Side-chain swaps in a minibinder against a Xanthomonas DUF4240 protein

The target was a DUF4240 domain-containing protein from Xanthomonas.

Target sequence: MENSQFWRLMKLVDRVALEDEDEDRALSSLTSALAAMEVTSIEAFHEHLSQHLFAIDGEKYAEHAGDSGQSDDGFLYARCYVVACGEEYYSRVKRTPTEMQRSADQWCESLLYVAPNAWAASSGCDPSDWAFEATVRYESGSNPDLWAKAGA

Starting binder sequence: MPRELTWFQMFHVGVIAGLLIIVNGGIVAVEEEGRPPSGLDLQFLRRARRADDARFARFERLVNEGGLPIDLRYFRRLYQNMRRFLRRQ

Backbone model:
Amino acid sequence: MENSQFWRLMKLVDRVALEDEDEDRALSSLTSALAAMEVTSIEAFHEHLSQHLFAIDGEKYAEHAGDSGQSDDGFLYARCYVVACGEEYYSRVKRTPTEMQRSADQWCESLLYVAPNAWAASSGCDPSDWAFEATVRYESGSNPDLWAKAGA
Amino acid sequence: MPRELTWFQMFHVGVIAGLLIIVNGGIVAVEEEGRPPSGLDLQFLRRARRADDARFARFERLVNEGGLPIDLRYFRRLYQNMRRFLRRQ
Repeated sequence: MENSQFWRLMKLVDRVALEDEDEDRALSSLTSALAAMEVTSIEAFHEHLSQHLFAIDGEKYAEHAGDSGQSDDGFLYARCYVVACGEEYYSRVKRTPTEMQRSADQWCESLLYVAPNAWAASSGCDPSDWAFEATVRYESGSNPDLWAKAGA
Repeated sequence: MPRELTWFQMFHVGVIAGLLIIVNGGIVAVEEEGRPPSGLDLQFLRRARRADDARFARFERLVNEGGLPIDLRYFRRLYQNMRRFLRRQ
């Protein structure tokens, strides 16, 4: 799966539902589309998502994430919202961290569960049994290049 | 025999445990200290409405299967206190 295909799939996010904070409805079409794909495509989607979250996991973005930037989980969920808003907004935030203020304190935690849920639906398994590991971690603080070093 | 949990299963355990601790800390601050809830407190409370019985049962299952050193009686009390608080809102 190419990065352009990842962002094409992200166009299935229902922006009205996202703005209404109905995350399940916002992601329903995306999850259904992935569930119809090969498992390797579902895994590739999750790899791209993890890479995009990792790339904006930094102090310079957290400073503009409102109160969410003060919490590791809050900042993760705020970064998920930035990705859910689509390629144009994500690219703008990545280039210009102050742009993240436009979505400060908006969350989309459920984006983290799209690939596990799609895999579980296609396989008949429980989503908590999802075992694929992306090449990067998306938890806040995982990107060593974008945080001040401890004790420095 | 305890199972080695996947990274995603450990992440889920951490998300639920953290949510219960944070939300209950906010409830104490509001109810016992009289402090107004912050915007972040309200965000975690909104997230807490989606932490239902099925998600808590999954948390319990993973803790048991992984043999994790986590006090399930304590977290069940936190879960029940959170649910009681949300019902009153």

All structures and binding effects described here were predicted by computation, and none was measured.

In the first trial, introducing F44A and R58M was predicted to lower binding sharply. The binder's F44, on helix 2, had rested against target S71, D73 and W107, while its R58, on helix 3, had formed a salt bridge with target D126. The variant could not be placed reliably on the target. Alanine cannot cover the surface that an aromatic ring does, a plausible cost, but this trial did not separate the swaps. The starting design remained the current lead.

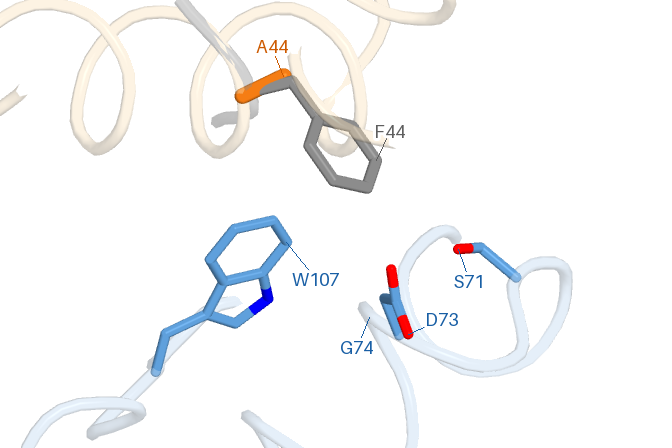
F44A beside target S71, D73, G74 and W107, with the old side chain in gray, the new one in orange and target residues in blue. These views use one predicted model apiece and draw its polar contacts as dashes; the discussion ignores those that don't recur across predictions.

The R46H variant was expected to bind far less avidly than the current lead. On binder helix 2, R46 had lain against target E21 and paired with its charge. Histidine is shorter and mostly neutral, so it probably could not maintain that salt bridge, although no dependable complex emerged to show this. The swap was dropped.

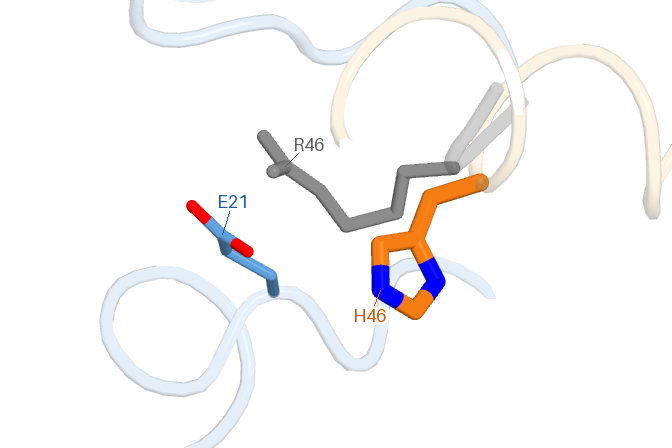
R46H near target E21, with the variant laid onto the earlier design's pose.

In comparison to the current lead, the binder carrying Q9Y and Q43Y showed a large loss of predicted affinity. Its Q9, on helix 1, had hydrogen-bonded to target D129 and the backbone of S128. Its Q43, on helix 2, had bonded to the backbone of target D105 and leaned on W107. Bulky tyrosines may have disturbed either arrangement, but the variant's position was too uncertain to tell, and both glutamines stayed.

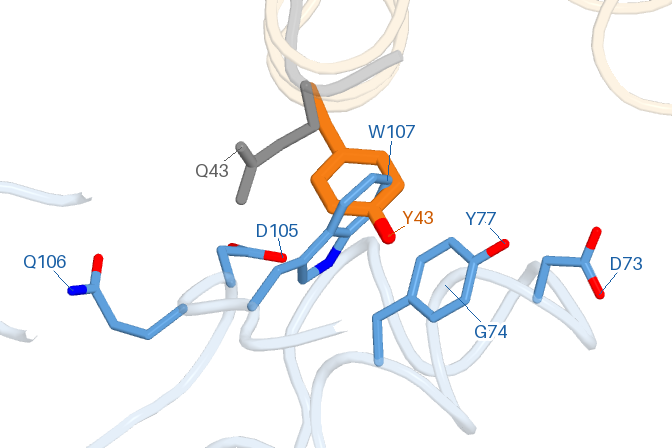
Q43Y overlaid on the earlier pose, near target D73, Y77, D105 and W107.

For F8D with L40A, predicted binding was much worse. The binder's F8, on helix 1, had nestled among target Y113, P116, S128 and W130, and its L40, on helix 2, had met target D67, S71 and W107. No convincing complex was found, and the pair was discarded. Placing a carboxylate in a largely nonpolar patch of an acidic target could have been costly, as could trimming away the leucine.

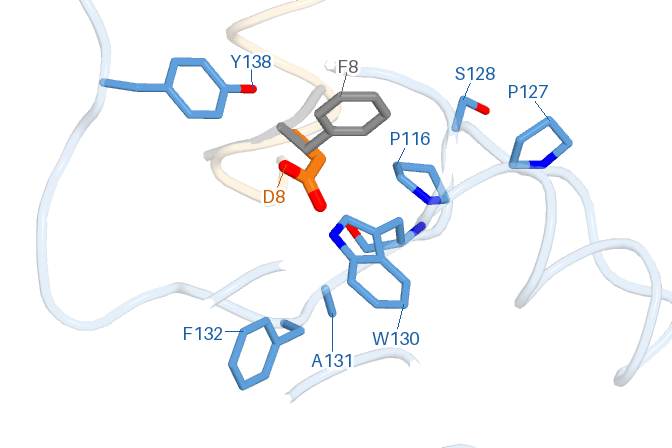
F8D overlaid on the earlier pose, near target P116, S128, W130 and Y138.

Scoring F8M with V15I gave far poorer computed binding. Both swaps lay on binder helix 1, where V15 had only grazed target Y77, E109 and Y113. Methionine kept position 8 nonpolar but gave up the flat ring that had met target Y113 and W130, while isoleucine added bulk at 15. With no trustworthy placement, either could have been responsible, and neither was kept.

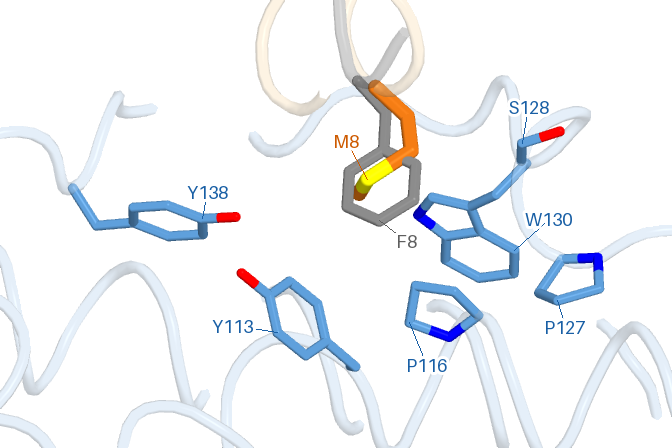
F8M overlaid on the earlier pose, near target Y113, P116, S128 and W130.

The expected effect of Q9S on affinity was strongly detrimental. Serine can form hydrogen bonds, but it was probably too short to reach from binder helix 1 to target S128 and D129 as glutamine had. The model again settled on no reliable binding mode, so this remained an inference, and the current lead was unchanged.

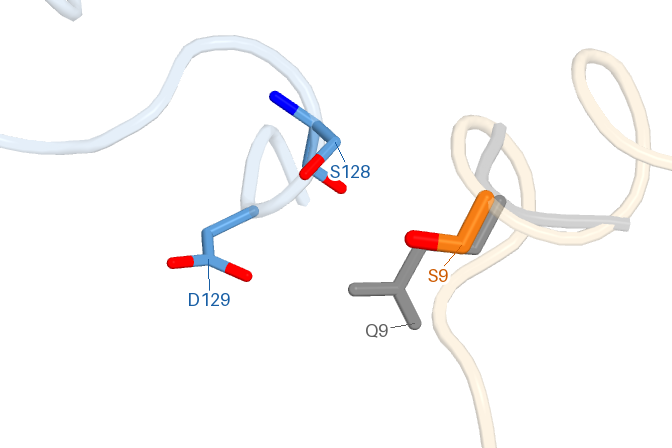
Q9S overlaid on the earlier pose, beside target S128 and D129.

Introducing H12Q and R58M was predicted to raise binding greatly. On binder helix 1, H12 had lacked a steady partner, and Q12 just brushed target S128. On helix 3, M58 gave up arginine's salt bridge with target D126 and settled against S128, while binder R50 lost its bridge to target E23. These contacts did not readily explain so large a gain, and neither swap could be credited alone. R58M had also accompanied F44A, so its presence here cast suspicion on F44A for that earlier loss. The design with H12Q and R58M became the current lead.

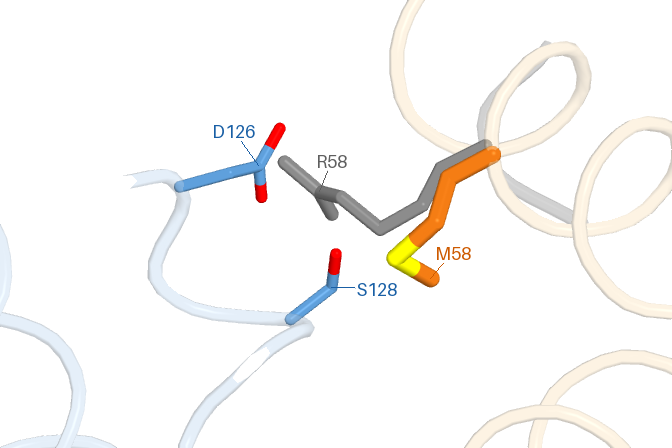
R58M with target D126 and S128.

The variant with F11L and R50L was predicted to bind less avidly than the current lead. The binder's F11, on helix 1, had touched target L76, L112, Y138 and E139, whereas the smaller leucine reached only Y138 and E139. Its R50, on helix 2, had by now been making a salt bridge with target D24 and a hydrogen bond to S110, and leucine found no lasting partner there. Either loss could have mattered. New contacts elsewhere, from binder W7 to target E133 and from binder Q12 and R55 to target Y113, apparently did not compensate, and the swaps were set aside.

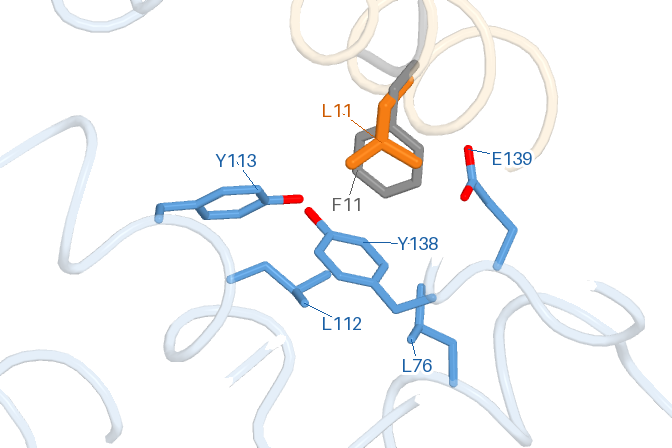
F11L among target L76, L112, Y113, Y138 and E139.

Compared with the current lead, the binder carrying V15A showed essentially no change in computed affinity. Valine on helix 1 had skimmed target D73, Y77, E109 and Y113, and alanine still skimmed D73 and Y77. Binder R47 lost a salt bridge with target E23 but gained packing and a hydrogen bond with target Y77. The valine's light contacts therefore seemed to contribute little. The swap was not carried forward.

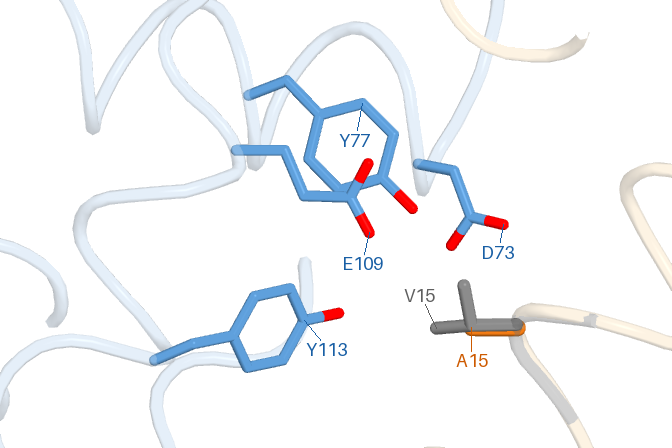
V15A with target D73, Y77, E109 and Y113.

With Q43V and R46H, the prediction came down to much weaker binding. On binder helix 2, V43 still met target W107 but had no polar group for the backbone of D105. Binder H46 no longer held target E21, and binder L40 slipped off target W107. Since R46H alone had also fared badly, the missing salt bridge was a likely cause, though valine may have added to the damage. The current lead stood.

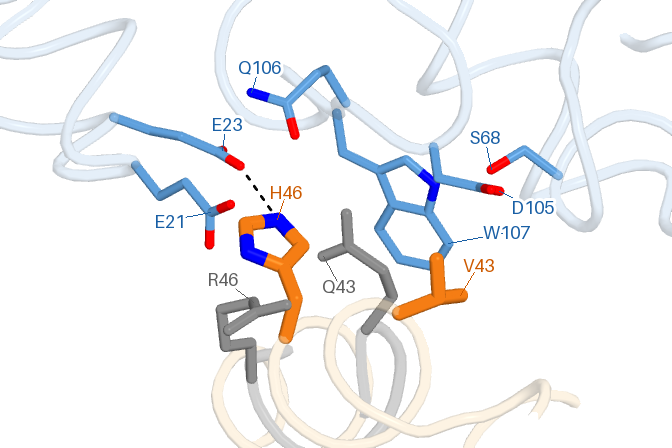
Q43V and R46H near target E21, E23, D105 and W107.

Scoring G18R gave better predicted binding. Glycine, on binder helix 1, had made no consistent contact, whereas arginine reached target D73 and formed a salt bridge. Binder R47 also came to rest against target Y77. As this was a single swap, the gain could be assigned to it, most likely because a long, positive side chain now met an acidic group from a previously idle position. G18R joined H12Q and R58M in the current lead.

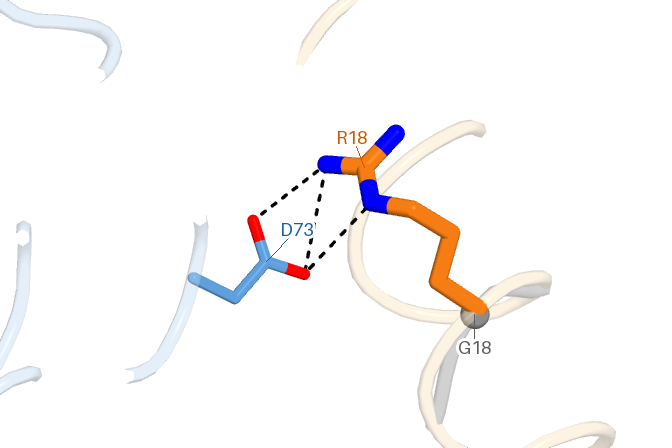
G18R with target D73.

The expected net effect of W7F and Q43Y on affinity was negligible. On binder helix 1, F7 retained tryptophan's contacts with target E133, R137, Y138 and E139. On helix 2, Y43 exchanged the hydrogen bond to target D105 for bonds to E23 and the backbone of E109, and lay against target E23, Y77, W107 and E109. Other contacts shifted too: binder L40 moved from target S71 to G74, binder F44 left target S71 and W107 for Y77, and binder R18 pressed against target D73. Gains and losses may have cancelled, and neither swap was retained. Tolerance of Y43 here hinted that Q9Y had been the greater problem earlier, albeit in a different background.

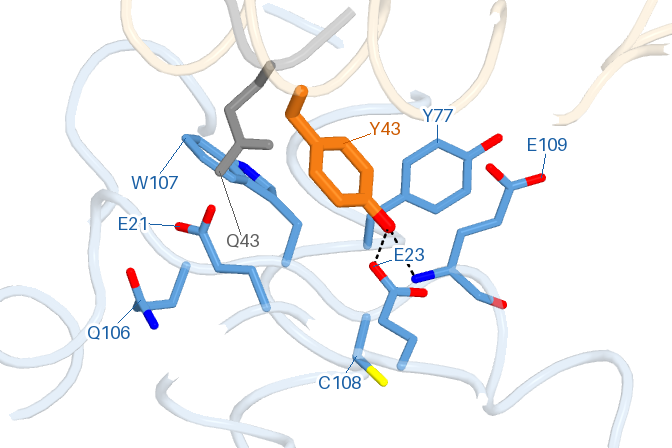
Q43Y among target E21, E23, Y77, W107 and E109.

Introducing Q43R was predicted to leave binding intact. Arginine preserved glutamine's hydrogen bond to the backbone of target D105 and its contact with W107, and added a salt bridge to target E21. However, binder L40 lost target W107, and binder R47 lost target E23 and Y77. Those losses may have offset the new bridge, which is a reason to check a swap's neighbours before counting a contact as a gain. The current lead kept Q43.

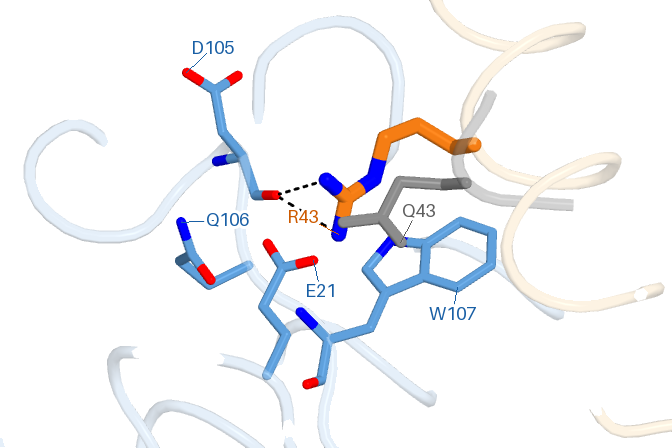
Q43R with target E21, D105, Q106 and W107.

The R50M variant was expected to bind about as well as the current lead. Methionine on binder helix 2 lay against target E23, replacing arginine's salt bridge with target D24 and hydrogen bond to S110. Those polar contacts thus appeared replaceable. This pointed toward F11L as the costlier partner of R50L, though leucine and methionine need not behave alike. R50 stayed.

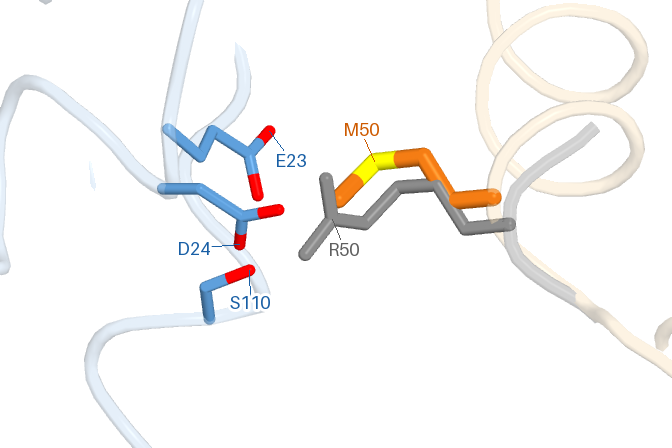
R50M with target E23, D24 and S110.

In comparison to the current lead, the binder carrying R18Y showed a loss of modelled affinity. Tyrosine on helix 1 still touched target D73 but could not pair with its charge. Binder Q43 gained packing against target D105, while binder W7, L40 and R46 lost packing against target E133, W107 and E21, respectively. Together with G18R, this suggested that position 18 benefited from positive charge more than from bulk. The swap was rejected.

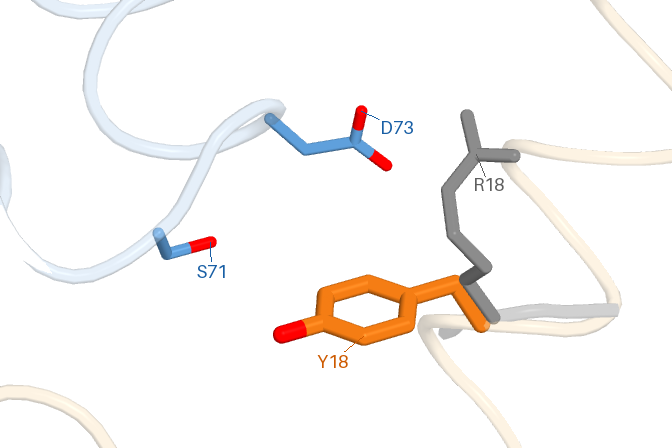
R18Y with target S71 and D73.

The best design overall carried H12Q, G18R and R58M. It was predicted to bind far better than the start, with a confidently modelled interface.

Final binder sequence: MPRELTWFQMFQVGVIARLLIIVNGGIVAVEEEGRPPSGLDLQFLRRARRADDARFAMFERLVNEGGLPIDLRYFRRLYQNMRRFLRRQ

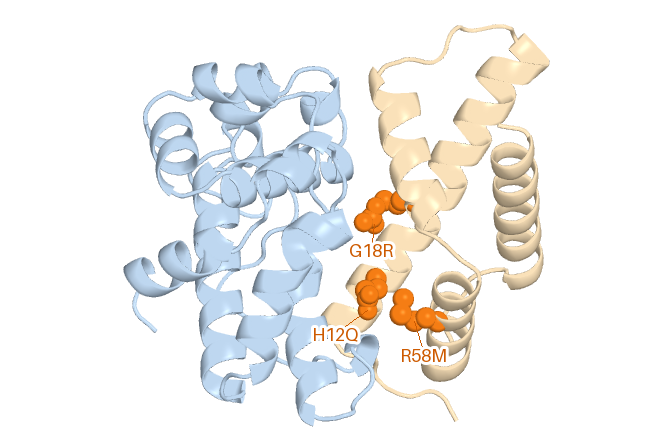
The whole final complex, with the target in pale blue, the binder in pale orange and the side chains changed by H12Q, G18R and R58M as orange spheres.

For this target, the predictions favored aromatic packing supported by well-placed positive charges. On binder helix 1, that meant a ring at 7 against target R137 and Y138, phenylalanine at 8 against target Y113, P116 and W130, and phenylalanine at 11 reaching target L76 and L112. On helix 2, binder L40 and F44 covered target S71 and W107. Support for these choices came only from paired swaps, as it did for the favored combination of binder Q12 and M58.

Single swaps gave clearer support for binder arginines at 18 and 46, facing target D73 and E21, and for glutamine at 9, reaching target S128 and D129. Binder R47 and R55 also paired with target E109 but were never varied. Positions 15, 43 and 50 were more permissive, accepting alanine, arginine and methionine, respectively, without predicted gain. The predictions argued against shortening binder Q9, removing the charge at 18 or 46 and, more tentatively, shrinking the nonpolar side chains at 8, 11, 40 and 44 or putting an acid at 8.